# Nanobody Mutations Against a RelE/ParE Family Toxin

The target is a type II toxin-antitoxin system RelE/ParE family toxin from Rhodobacterales.

Target sequence: MKVLLTATAEECLRAIWNHDRHYSETLADGFQRDIDRFMRDMIGDNPEIGHVWHAPRGIRRLIFRKRHNIFYVVRDGSAWILFIFDGRMDINQQIAEAGLDVETLIGRPDV

Starting nanobody, the first parent sequence, numbered straight along the chain: EVQLVESGGGLVQAGGSLRLSCAASGFTIRHPIMYWYRQAPGKEREWVAAIFTVGLTQYADSVKGRFTISRDNSKNTVYLQMNSLKPEDTAVYYCNVFVRLSSGGFADYWGQGTQVTVSS

Predicted complex (target, then binder):
């Protein structure tokens, strides 16, 4: 199954790179390559691999390296990556507070 | 020209509150990701909080539950509400924008900083 990044997920990855580069650009680049491969291999090969995190919206969660939560949905035959956050974030509250809608996230142009 | 101007710092007693502001101008990107960092004397600059283009927020563990980042897009201003302040929060607080350039590189913009001092 094709794995697609929303504009917001791309922002999440850029934020992680920006944080990591202050310690090591080599490790920051490596992380980006490794998480991209992980998402494509794990979610692409088995779109149901993530635990159901939010049933009404169909959001699943998969953890990378015990720290980063990858939130995704399956829509229109593709797996859409919505967010990538550190594991201590309350994403339910974040979605409610930001008023985010899954269909808007997967259909929005880049900002 | 991109400019970031922090304000709202000051001296406050432990347990008190402050609200920092970062006024942004000169950006061509609508509502870029905006960050707060802080640097205490003799320490490395550390990340504090971020607000994403769509309004999602992230926090360092040391400030979760006490600090809240927010944005007023009509004023191109980002805020950091700091509650339950501790002496350990004493630092210069910096506003930051990190953007990807069309050339494939990155640009990193910083304000001058605003001093926050928390006395016991």
């Amino acid at each position: 199954m094709k794995v697609l990044l929303t504009a917001t997920a791309e922002e999440c990855l850029r934020a992680i790179w920006n944080h990591d580069r202050h310690y090591s650009e080599t490790l920051a680049d490596g992380f980006q390559r490794d998480i991209d491969r992980f998402m494509r291999d794990m979610i692409g090969d088995n779109p149901e691999i993530g635990h159901v995190w939010h049933a009404p919206r169909g959001i699943r969660r998969l953890i990378f390296r015990k720290r980063h939560n990858i939130f995704y949905v399956v829509r229109d035959g593709s797996a859409w990556i919505l967010f990538i956050f550190d594991g201590r974030m309350d994403i339910n509250q974040q979605i409610a507070e930001a008023g985010l809608d899954v269909e808007t996230l997967i259909g929005r142009p880049d900002v | 020209e991109v400019q970031l101007v922090e304000s709202g710092g000051g001296l406050v007693q432990a347990g008190g509150s402050l609200r920092l502001s970062c006024a942004a101008s000169g950006f061509t990107i609508r509502h870029p990701i905006m960050y707060w960092y802080r640097q205490a004397p003799g320490k490395e600059r550390e990340w504090v909080a971020a607000i994403f283009t769509v309004g999602l927020t992230q926090y360092a563990d040391s400030v979760k539950g006490r600090f809240t980042i927010s944005r007023d897009n009509s004023k191109n201003t980002v805020y950091l509400q700091m509650n339950s302040l501790k002496p350990e929060d004493t630092a210069v607080y910096y506003c930051n924008v990190f953007v990807r350039l069309s050339s494939g590189g990155f640009a990193d913009y910083w304000g001058q900083g605003t001093q926050v001092t928390v006395s016991s």

All structures and binding effects described here were calculated; none was measured in the laboratory.

## 1. Ile33Tyr, Thr53Trp and Phe98His

This step changed one residue in each of the binder's three CDR loops. Ile33 in CDR1 lay against target Glu11. Thr53 in CDR2 hydrogen-bonded to Glu11 through both its backbone and its side chain. Phe98 in CDR3 packed against target Trp17, Asn18 and Arg21.

Here the triple mutant was examined. Binding to the target was predicted to be greatly diminished by it, and the parent sequence was kept. The variant could not be placed reliably on the target, so its new contacts are unknown. Trp53 cannot reproduce the hydroxyl of threonine, which may have contributed, but the three mutations were not separated.

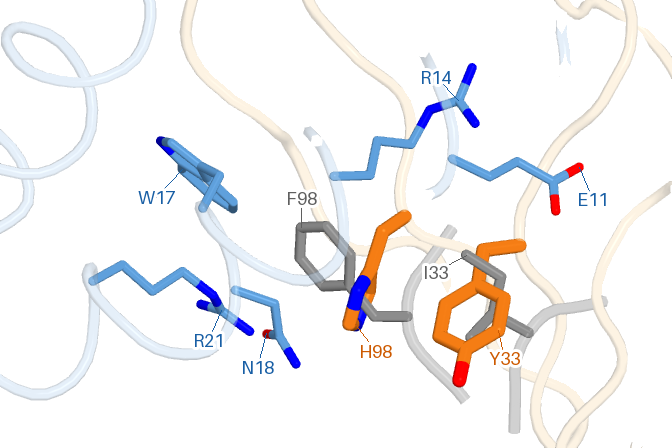
Ile33Tyr and Phe98His in close-up, with the old side chains in gray, the new ones in orange and target residues including Glu11, Trp17, Asn18 and Arg21 in blue. Only one of the repeated predictions is pictured each time, with dashes for its possible hydrogen bonds; the description keeps to bonds found in a majority of the models.

## 2. Thr53Asp, Gly55Arg and Phe106Arg

Thr53 again carried the paired hydrogen bonds to target Glu11. Gly55, also in CDR2, only came near target Ala98, and Phe106 in CDR3 packed against target Trp17.

These mutations within the binding region of the binder strongly disfavored binding to the target in the prediction. The parent sequence was unchanged. No dependable arrangement of the variant emerged from the modelling. Asp53 would bring a negative charge towards the negative Glu11, a plausible source of repulsion, though the share of each mutation is unknown.

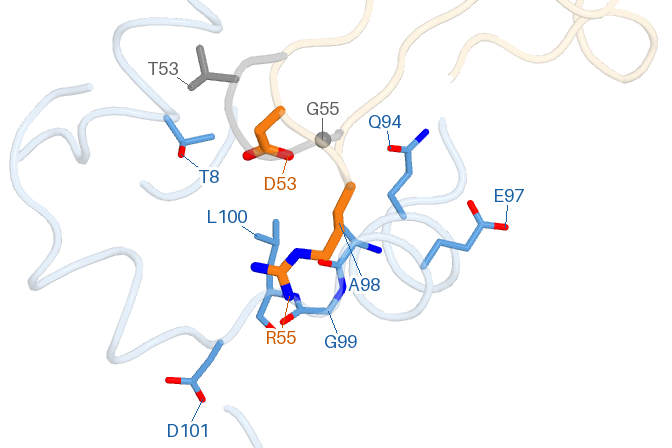
Thr53Asp and Gly55Arg laid onto the earlier design's pose, near target Thr8, Gln94, Ala98 and Leu100.

## 3. Tyr35Met

Tyr35 is in CDR1. In the parent sequence it approached target Ala15 and Asn18 without making a substantial contact with either.

Relative to the parent sequence, Tyr35Met was predicted to weaken the association with the target by a large margin, and it was not carried forward. The position of Met35 at the interface could not be settled. Methionine has neither the aromatic ring nor the hydroxyl of tyrosine, and losing them may have mattered, but the slight contacts of Tyr35 do not by themselves explain so large a drop.

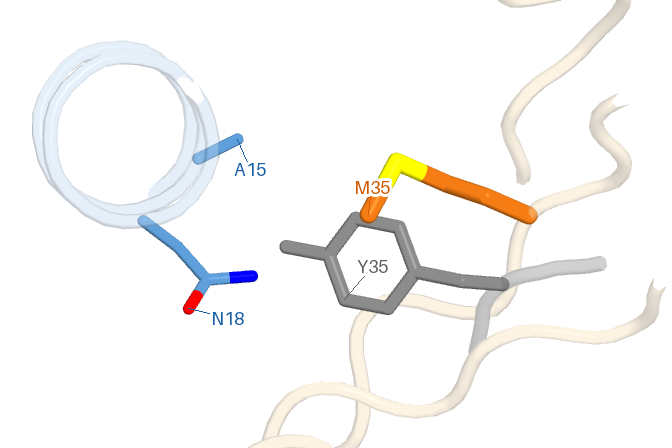
Tyr35Met in close-up, with target Ala15 and Asn18.

## 4. Ile33Tyr

This mutation, part of step 1, was now made alone. Ile33 packed its nonpolar side chain against target Glu11.

Scoring of Ile33Tyr against the target placed it far below the parent sequence in predicted binding, and Ile33 was retained. The modelled complex was too uncertain for contacts to be read from it. Tyrosine is larger and more polar than isoleucine, so it may have been poorly accommodated here.

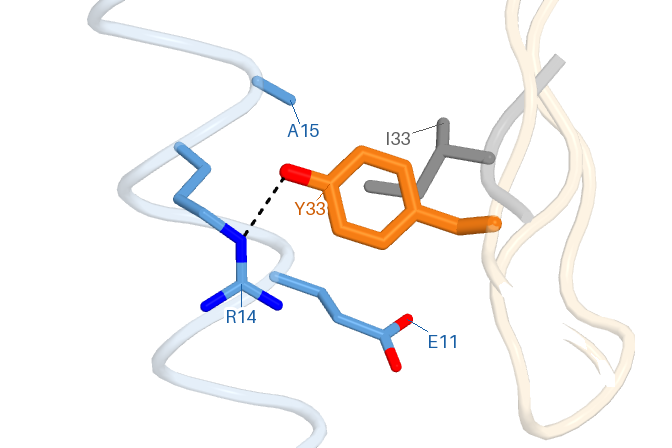
Ile33Tyr in close-up, with target Glu11, Arg14 and Ala15.

## 5. Phe98Arg

Phe98 in CDR3 presented an aromatic ring to target Trp17, Asn18 and Arg21. The mutation replaced it with a long, positively charged side chain.

Here Phe98Arg was examined. Binding to the target was predicted to be greatly diminished by it, so the parent sequence stood. The prediction did not converge on a believable interface. A likely reason is that arginine gave up the nonpolar ring and added positive charge close to target Arg21.

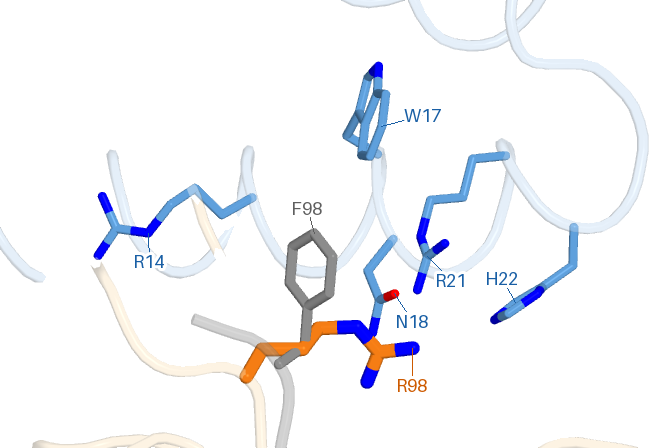
Phe98Arg laid onto the earlier design's pose, with target Arg14, Trp17, Asn18, Arg21 and His22.

## 6. Ile29Val

Ile29 is in CDR1, but it made no lasting contact with the target. Valine is a slightly smaller nonpolar residue.

Ile29Val within this loop of the binder had a roughly neutral influence on predicted binding to the target. It was not carried forward. Val29 made no lasting contact either, and so conservative a change away from the target would be expected to matter little.

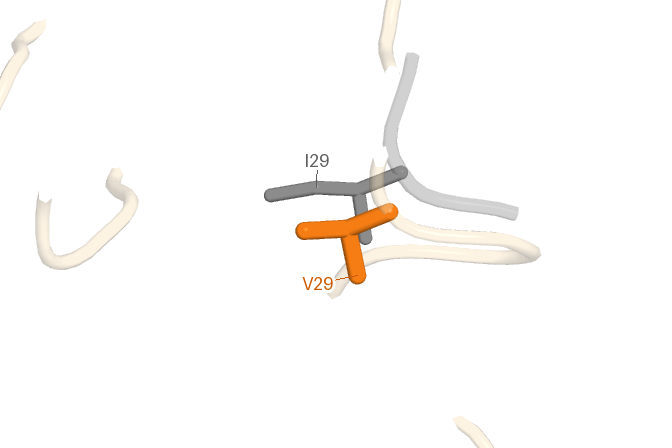
Ile29Val in close-up, with no target residue near enough to be drawn.

## 7. Phe98Ser

The ring of Phe98 was again in contact with target Trp17, Asn18 and Arg21. Serine is small and polar.

Relative to the parent sequence, Phe98Ser was predicted to weaken the association with the target severely, and Phe98 stayed. The variant's binding arrangement remained unresolved. Serine is probably too small to replace the packing of the phenylalanine ring.

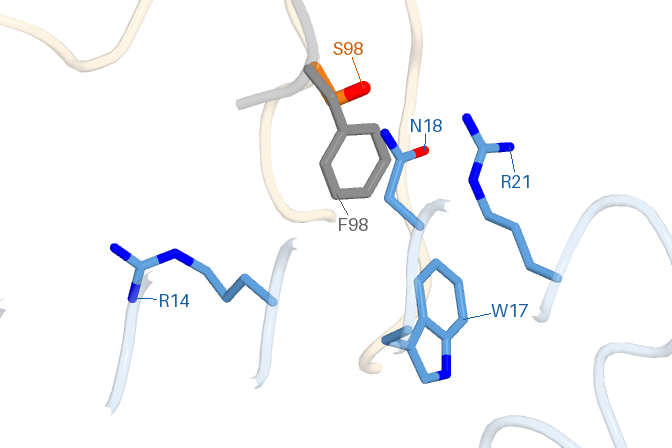
Phe98Ser laid onto the earlier design's pose, with target Arg14, Trp17, Asn18 and Arg21.

## 8. Phe98Leu

This step kept a nonpolar side chain at position 98 but removed the aromatic ring that met target Trp17, Asn18 and Arg21.

Scoring of Phe98Leu against the target placed it far below the parent sequence in predicted binding. The parent sequence was therefore retained. Again the contacts could not be assigned with any certainty. Leucine is nonpolar but not aromatic, which suggests that greasiness alone was not enough beside Trp17.

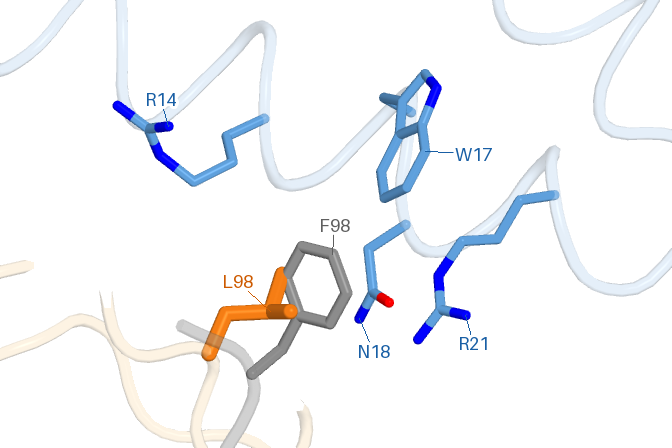
Phe98Leu in close-up, with target Arg14, Trp17, Asn18 and Arg21.

## 9. Thr53Val

Valine is close to threonine in size but has no hydroxyl. Thr53 used both its side chain and its backbone to hydrogen-bond to target Glu11.

Here Thr53Val was examined. Binding to the target was predicted to be greatly diminished by it, and Thr53 was kept. The model offered no trustworthy view of Val53. Because the two residues are so similar in size, loss of the side-chain hydrogen bond is the likeliest reason.

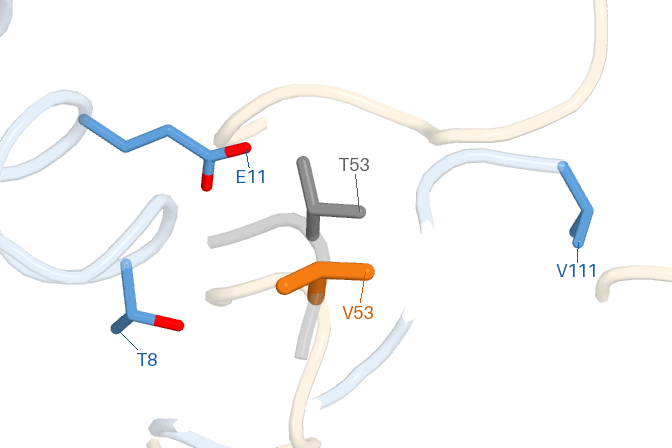
Thr53Val in close-up, with target Thr8, Glu11 and Val111.

## 10. Leu56Ile

Leu56 in CDR2 packed against target Phe83, Phe85, Gln94 and Leu100. Isoleucine has the same number of atoms but branches closer to the backbone.

Leu56Ile within the binding region of the binder favored binding to the target in the prediction. It was carried forward into a new parent sequence. Ile56 kept its contacts with Phe83, Phe85 and Gln94 but lost Leu100, while Phe106 of the binder gained packing against target Arg21. The different branching may have suited the site better, but these contacts do not clearly account for the gain.

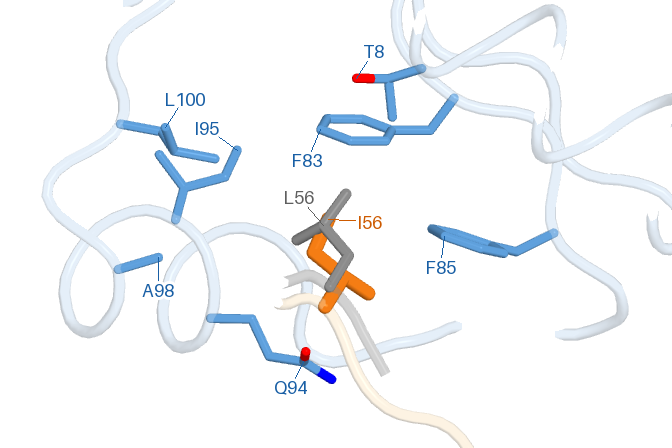
Leu56Ile in close-up, with target residues including Phe83, Phe85, Gln94 and Leu100.

## 11. Pro32Tyr

Pro32 in CDR1 had no lasting contact with the target. It sits beside Ile33, which did.

Relative to the parent sequence, Pro32Tyr was predicted to strengthen the association with the target, and it was carried forward. Tyr32 itself still did not engage the target. Elsewhere on the binder, Tyr35 gained a hydrogen bond to target Asn18, and Thr53 gained packing against Glu11. The benefit was therefore probably indirect.

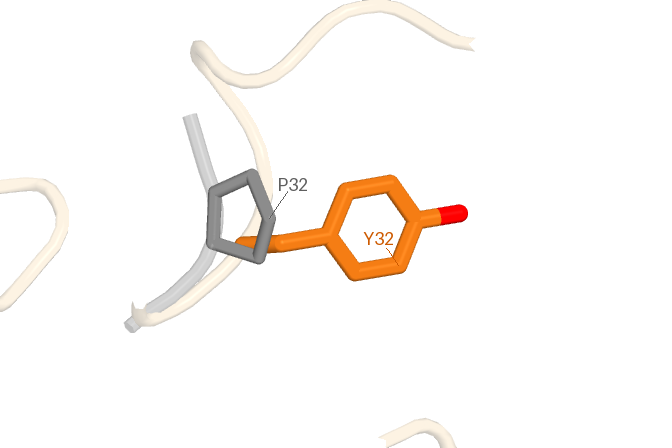
Pro32Tyr in close-up, with no target residue near enough to be drawn.

## 12. Phe98His

Histidine at position 98 was now tested alone, in the new parent sequence. Phe98 still packed against target Trp17, Asn18 and Arg21.

Scoring of Phe98His against the target placed it far below the parent sequence in predicted binding, so Phe98 remained. This time the contacts could be read. His98 hydrogen-bonded to Asn18 and Arg21 and packed against Asn18, but its packing against Trp17 and Arg21 was gone. The hydrogen bond from Tyr35 to Asn18 was lost as well. The new polar contacts apparently did not repay the lost packing.

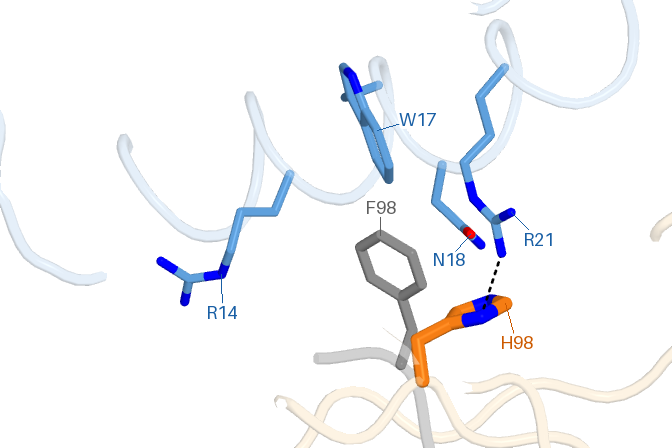
Phe98His in close-up, with target Arg14, Trp17, Asn18 and Arg21.

## 13. Val54Thr

Val54 in CDR2 packed against target Leu100. Threonine has a similar shape but carries a hydroxyl.

Here Val54Thr was examined. Binding to the target was predicted to be diminished by it, and Val54 was kept. Thr54 still touched Leu100 and also reached target Thr8, so contact was not lost. The more polar side chain may have been less suitable beside nonpolar Leu100.

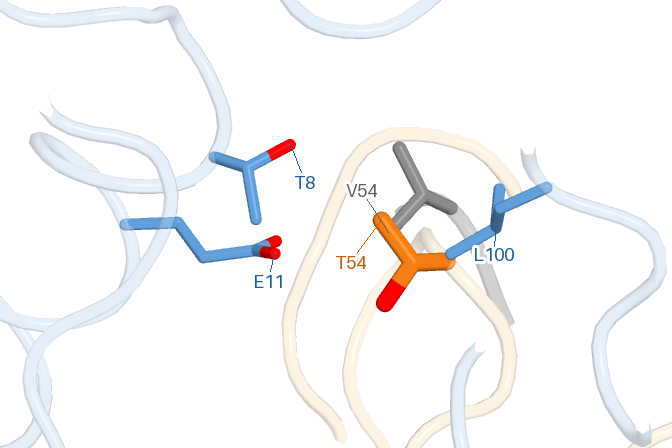
Val54Thr in close-up, with target Thr8, Glu11 and Leu100.

## 14. Ile56Leu

This mutation restored the starting residue at position 56 in the current parent sequence. There, Ile56 packed against target Phe83, Phe85, Gln94 and Leu100.

Ile56Leu within the binding region of the binder disfavored binding to the target in the prediction, and Ile56 was retained. Leu56 kept Phe83, Phe85 and Gln94 but exchanged Leu100 for Ala98. So small a change in contacts does not explain the result, though it agrees with the preference seen in step 10.

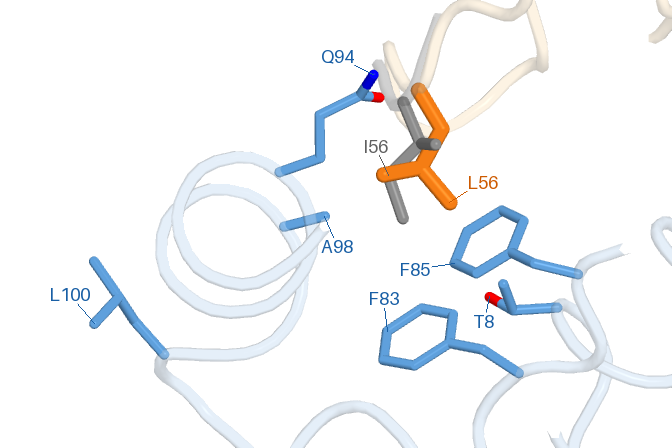
Ile56Leu in close-up, with target residues including Phe83, Phe85, Gln94, Ala98 and Leu100.

## 15. Val54Leu, Ile56Leu and Gln58Tyr

All three residues are in CDR2. Val54 packed against target Leu100, Ile56 against Phe83, Phe85, Gln94 and Leu100, and Gln58 against Phe85 and Met89.

Relative to the parent sequence, the triple mutant was predicted to weaken the association with the target by a wide margin. None of the three was carried forward. The variant's interface could not be defined. Ile56Leu alone had already been unfavorable; the added bulk of Tyr58 may have been hard to fit, but the remaining loss cannot be divided between positions 54 and 58.

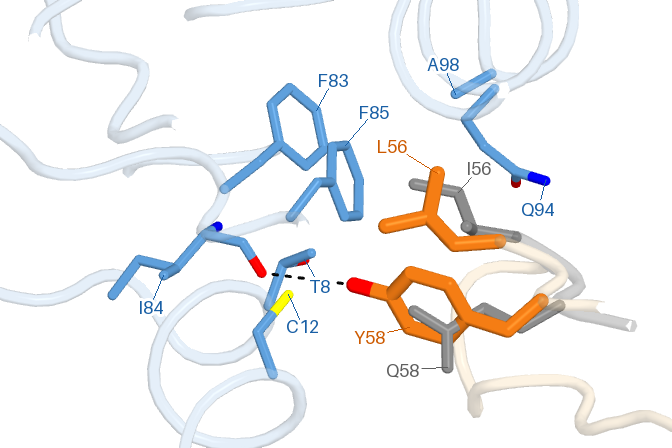
Ile56Leu and Gln58Tyr in close-up, with target residues including Phe83, Phe85, Gln94 and Ala98.

## 16. Phe52Tyr, Thr53Ser and Val54Phe

Three neighboring CDR2 residues were changed. Phe52 packed against target Glu11, Cys12, Ala15 and Phe85. Thr53 hydrogen-bonded to Glu11 and packed against it, and Val54 touched Leu100.

Scoring of the triple mutant against the target placed it above the parent sequence in predicted binding, and all three mutations were carried forward. Tyr52 kept the contacts of Phe52, and Ser53 kept both hydrogen bonds but not the packing. Phe54 exchanged Leu100 for Thr8, Glu11, Phe83 and Phe85, while Ile56 lost contact with Phe83 and Leu100. The larger aromatic surface of Phe54 may have helped, but the mutations were not tested separately.

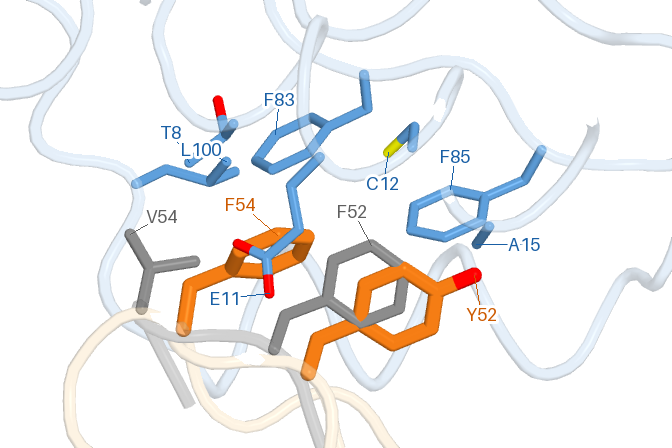
Phe52Tyr and Val54Phe in close-up, with target residues including Thr8, Glu11, Phe83 and Phe85.

## 17. Ser53Glu

Ser53 hydrogen-bonded to target Glu11 through its backbone and its side chain. Glutamate is longer and negatively charged.

Here Ser53Glu was examined. Binding to the target was predicted to be greatly diminished by it, and Ser53 was kept. The new side chain could not be located with confidence. Repulsion between two negative charges, Glu53 on the binder and Glu11 on the target, is a reasonable explanation.

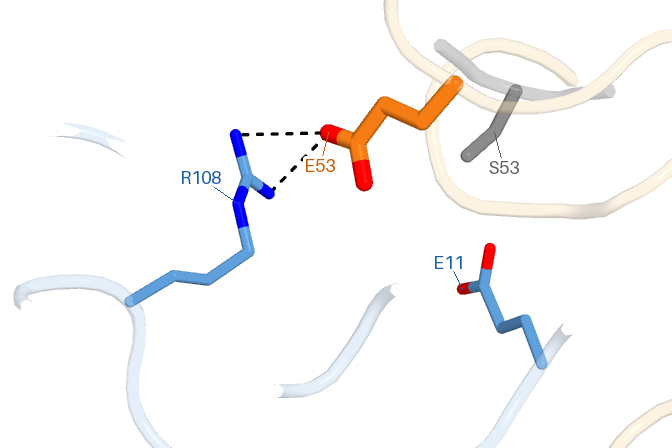
Ser53Glu in close-up, with target Glu11 and Arg108.

## 18. Tyr52Thr

Tyr52 packed its ring against target Glu11, Cys12, Ala15 and Phe85. Threonine is much smaller and has no ring.

Tyr52Thr within the binding region of the binder strongly disfavored binding to the target in the prediction, and Tyr52 was retained. No reliable contacts could be described for Thr52. It was probably too small to cover the surface that the tyrosine ring had occupied.

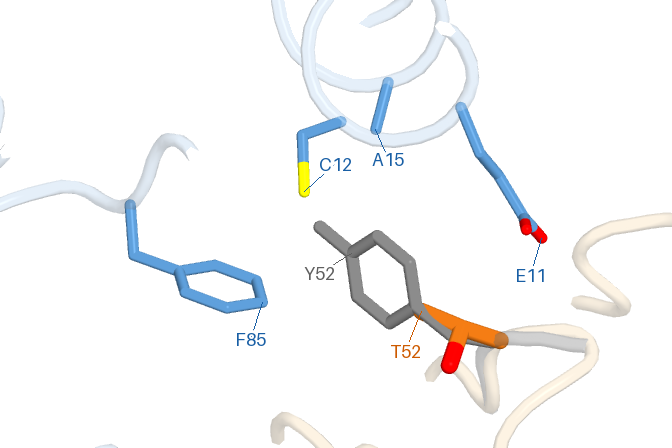
Tyr52Thr laid onto the earlier design's pose, with target Glu11, Cys12, Ala15 and Phe85.

## The final design

The best design overall was the one reached in step 16. It carries Pro32Tyr, Phe52Tyr, Thr53Ser, Val54Phe and Leu56Ile, and its predicted binding was far better than that of the starting nanobody.

Final nanobody sequence: EVQLVESGGGLVQAGGSLRLSCAASGFTIRHYIMYWYRQAPGKEREWVAAIYSFGITQYADSVKGRFTISRDNSKNTVYLQMNSLKPEDTAVYYCNVFVRLSSGGFADYWGQGTQVTVSS

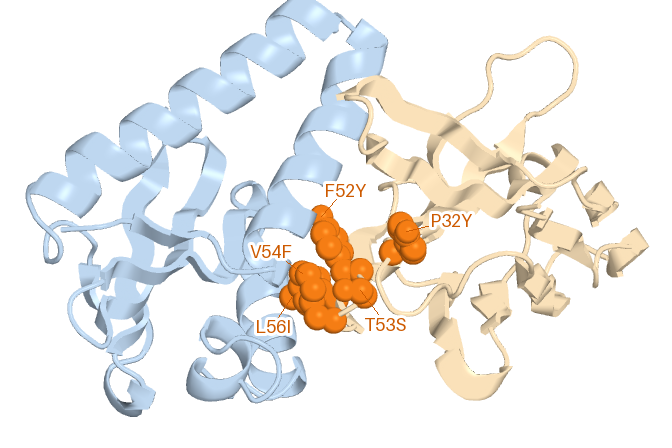
The whole final complex, with the target in pale blue, the binder in pale orange and the side chains that differ from the start as orange spheres.

## What this target wants from a binder

The predictions favored a binder that combines nonpolar and aromatic packing with a few well-placed polar contacts. At position 98, phenylalanine beside target Trp17, Asn18 and Arg21 was preferred to histidine, arginine, serine and leucine, so both the ring and its nonpolar character appear to matter. Position 52 favored a large aromatic residue over threonine. Phenylalanine and tyrosine made the same contacts there, but were never compared in isolation.

Position 53 favored a small side chain with a hydroxyl, able to hydrogen-bond to target Glu11. Valine lacks that group, and acidic residues bring like charge towards Glu11. Serine was accepted only alongside other mutations, so it cannot be ranked against threonine.

Isoleucine was favored at position 33 over tyrosine, and at position 56 over leucine in both directions of the exchange. At position 54, threonine was unfavorable. Phenylalanine belonged to a successful combination and leucine to a failed one, so the preference for a large aromatic there is tentative. Tyrosine was favored at position 35 over methionine, and at position 32 over proline, where its effect seemed indirect.

Other modelled contacts were not tested by mutation: Thr57 hydrogen-bonded to target Gln94, Lys64 paired with Asp90, and Asp108 paired with Arg21. Keeping them is a cautious choice rather than a demonstrated need. Above all, the predictions advised against placing acidic residues near Glu11, or giving up the aromatic ring that meets Trp17.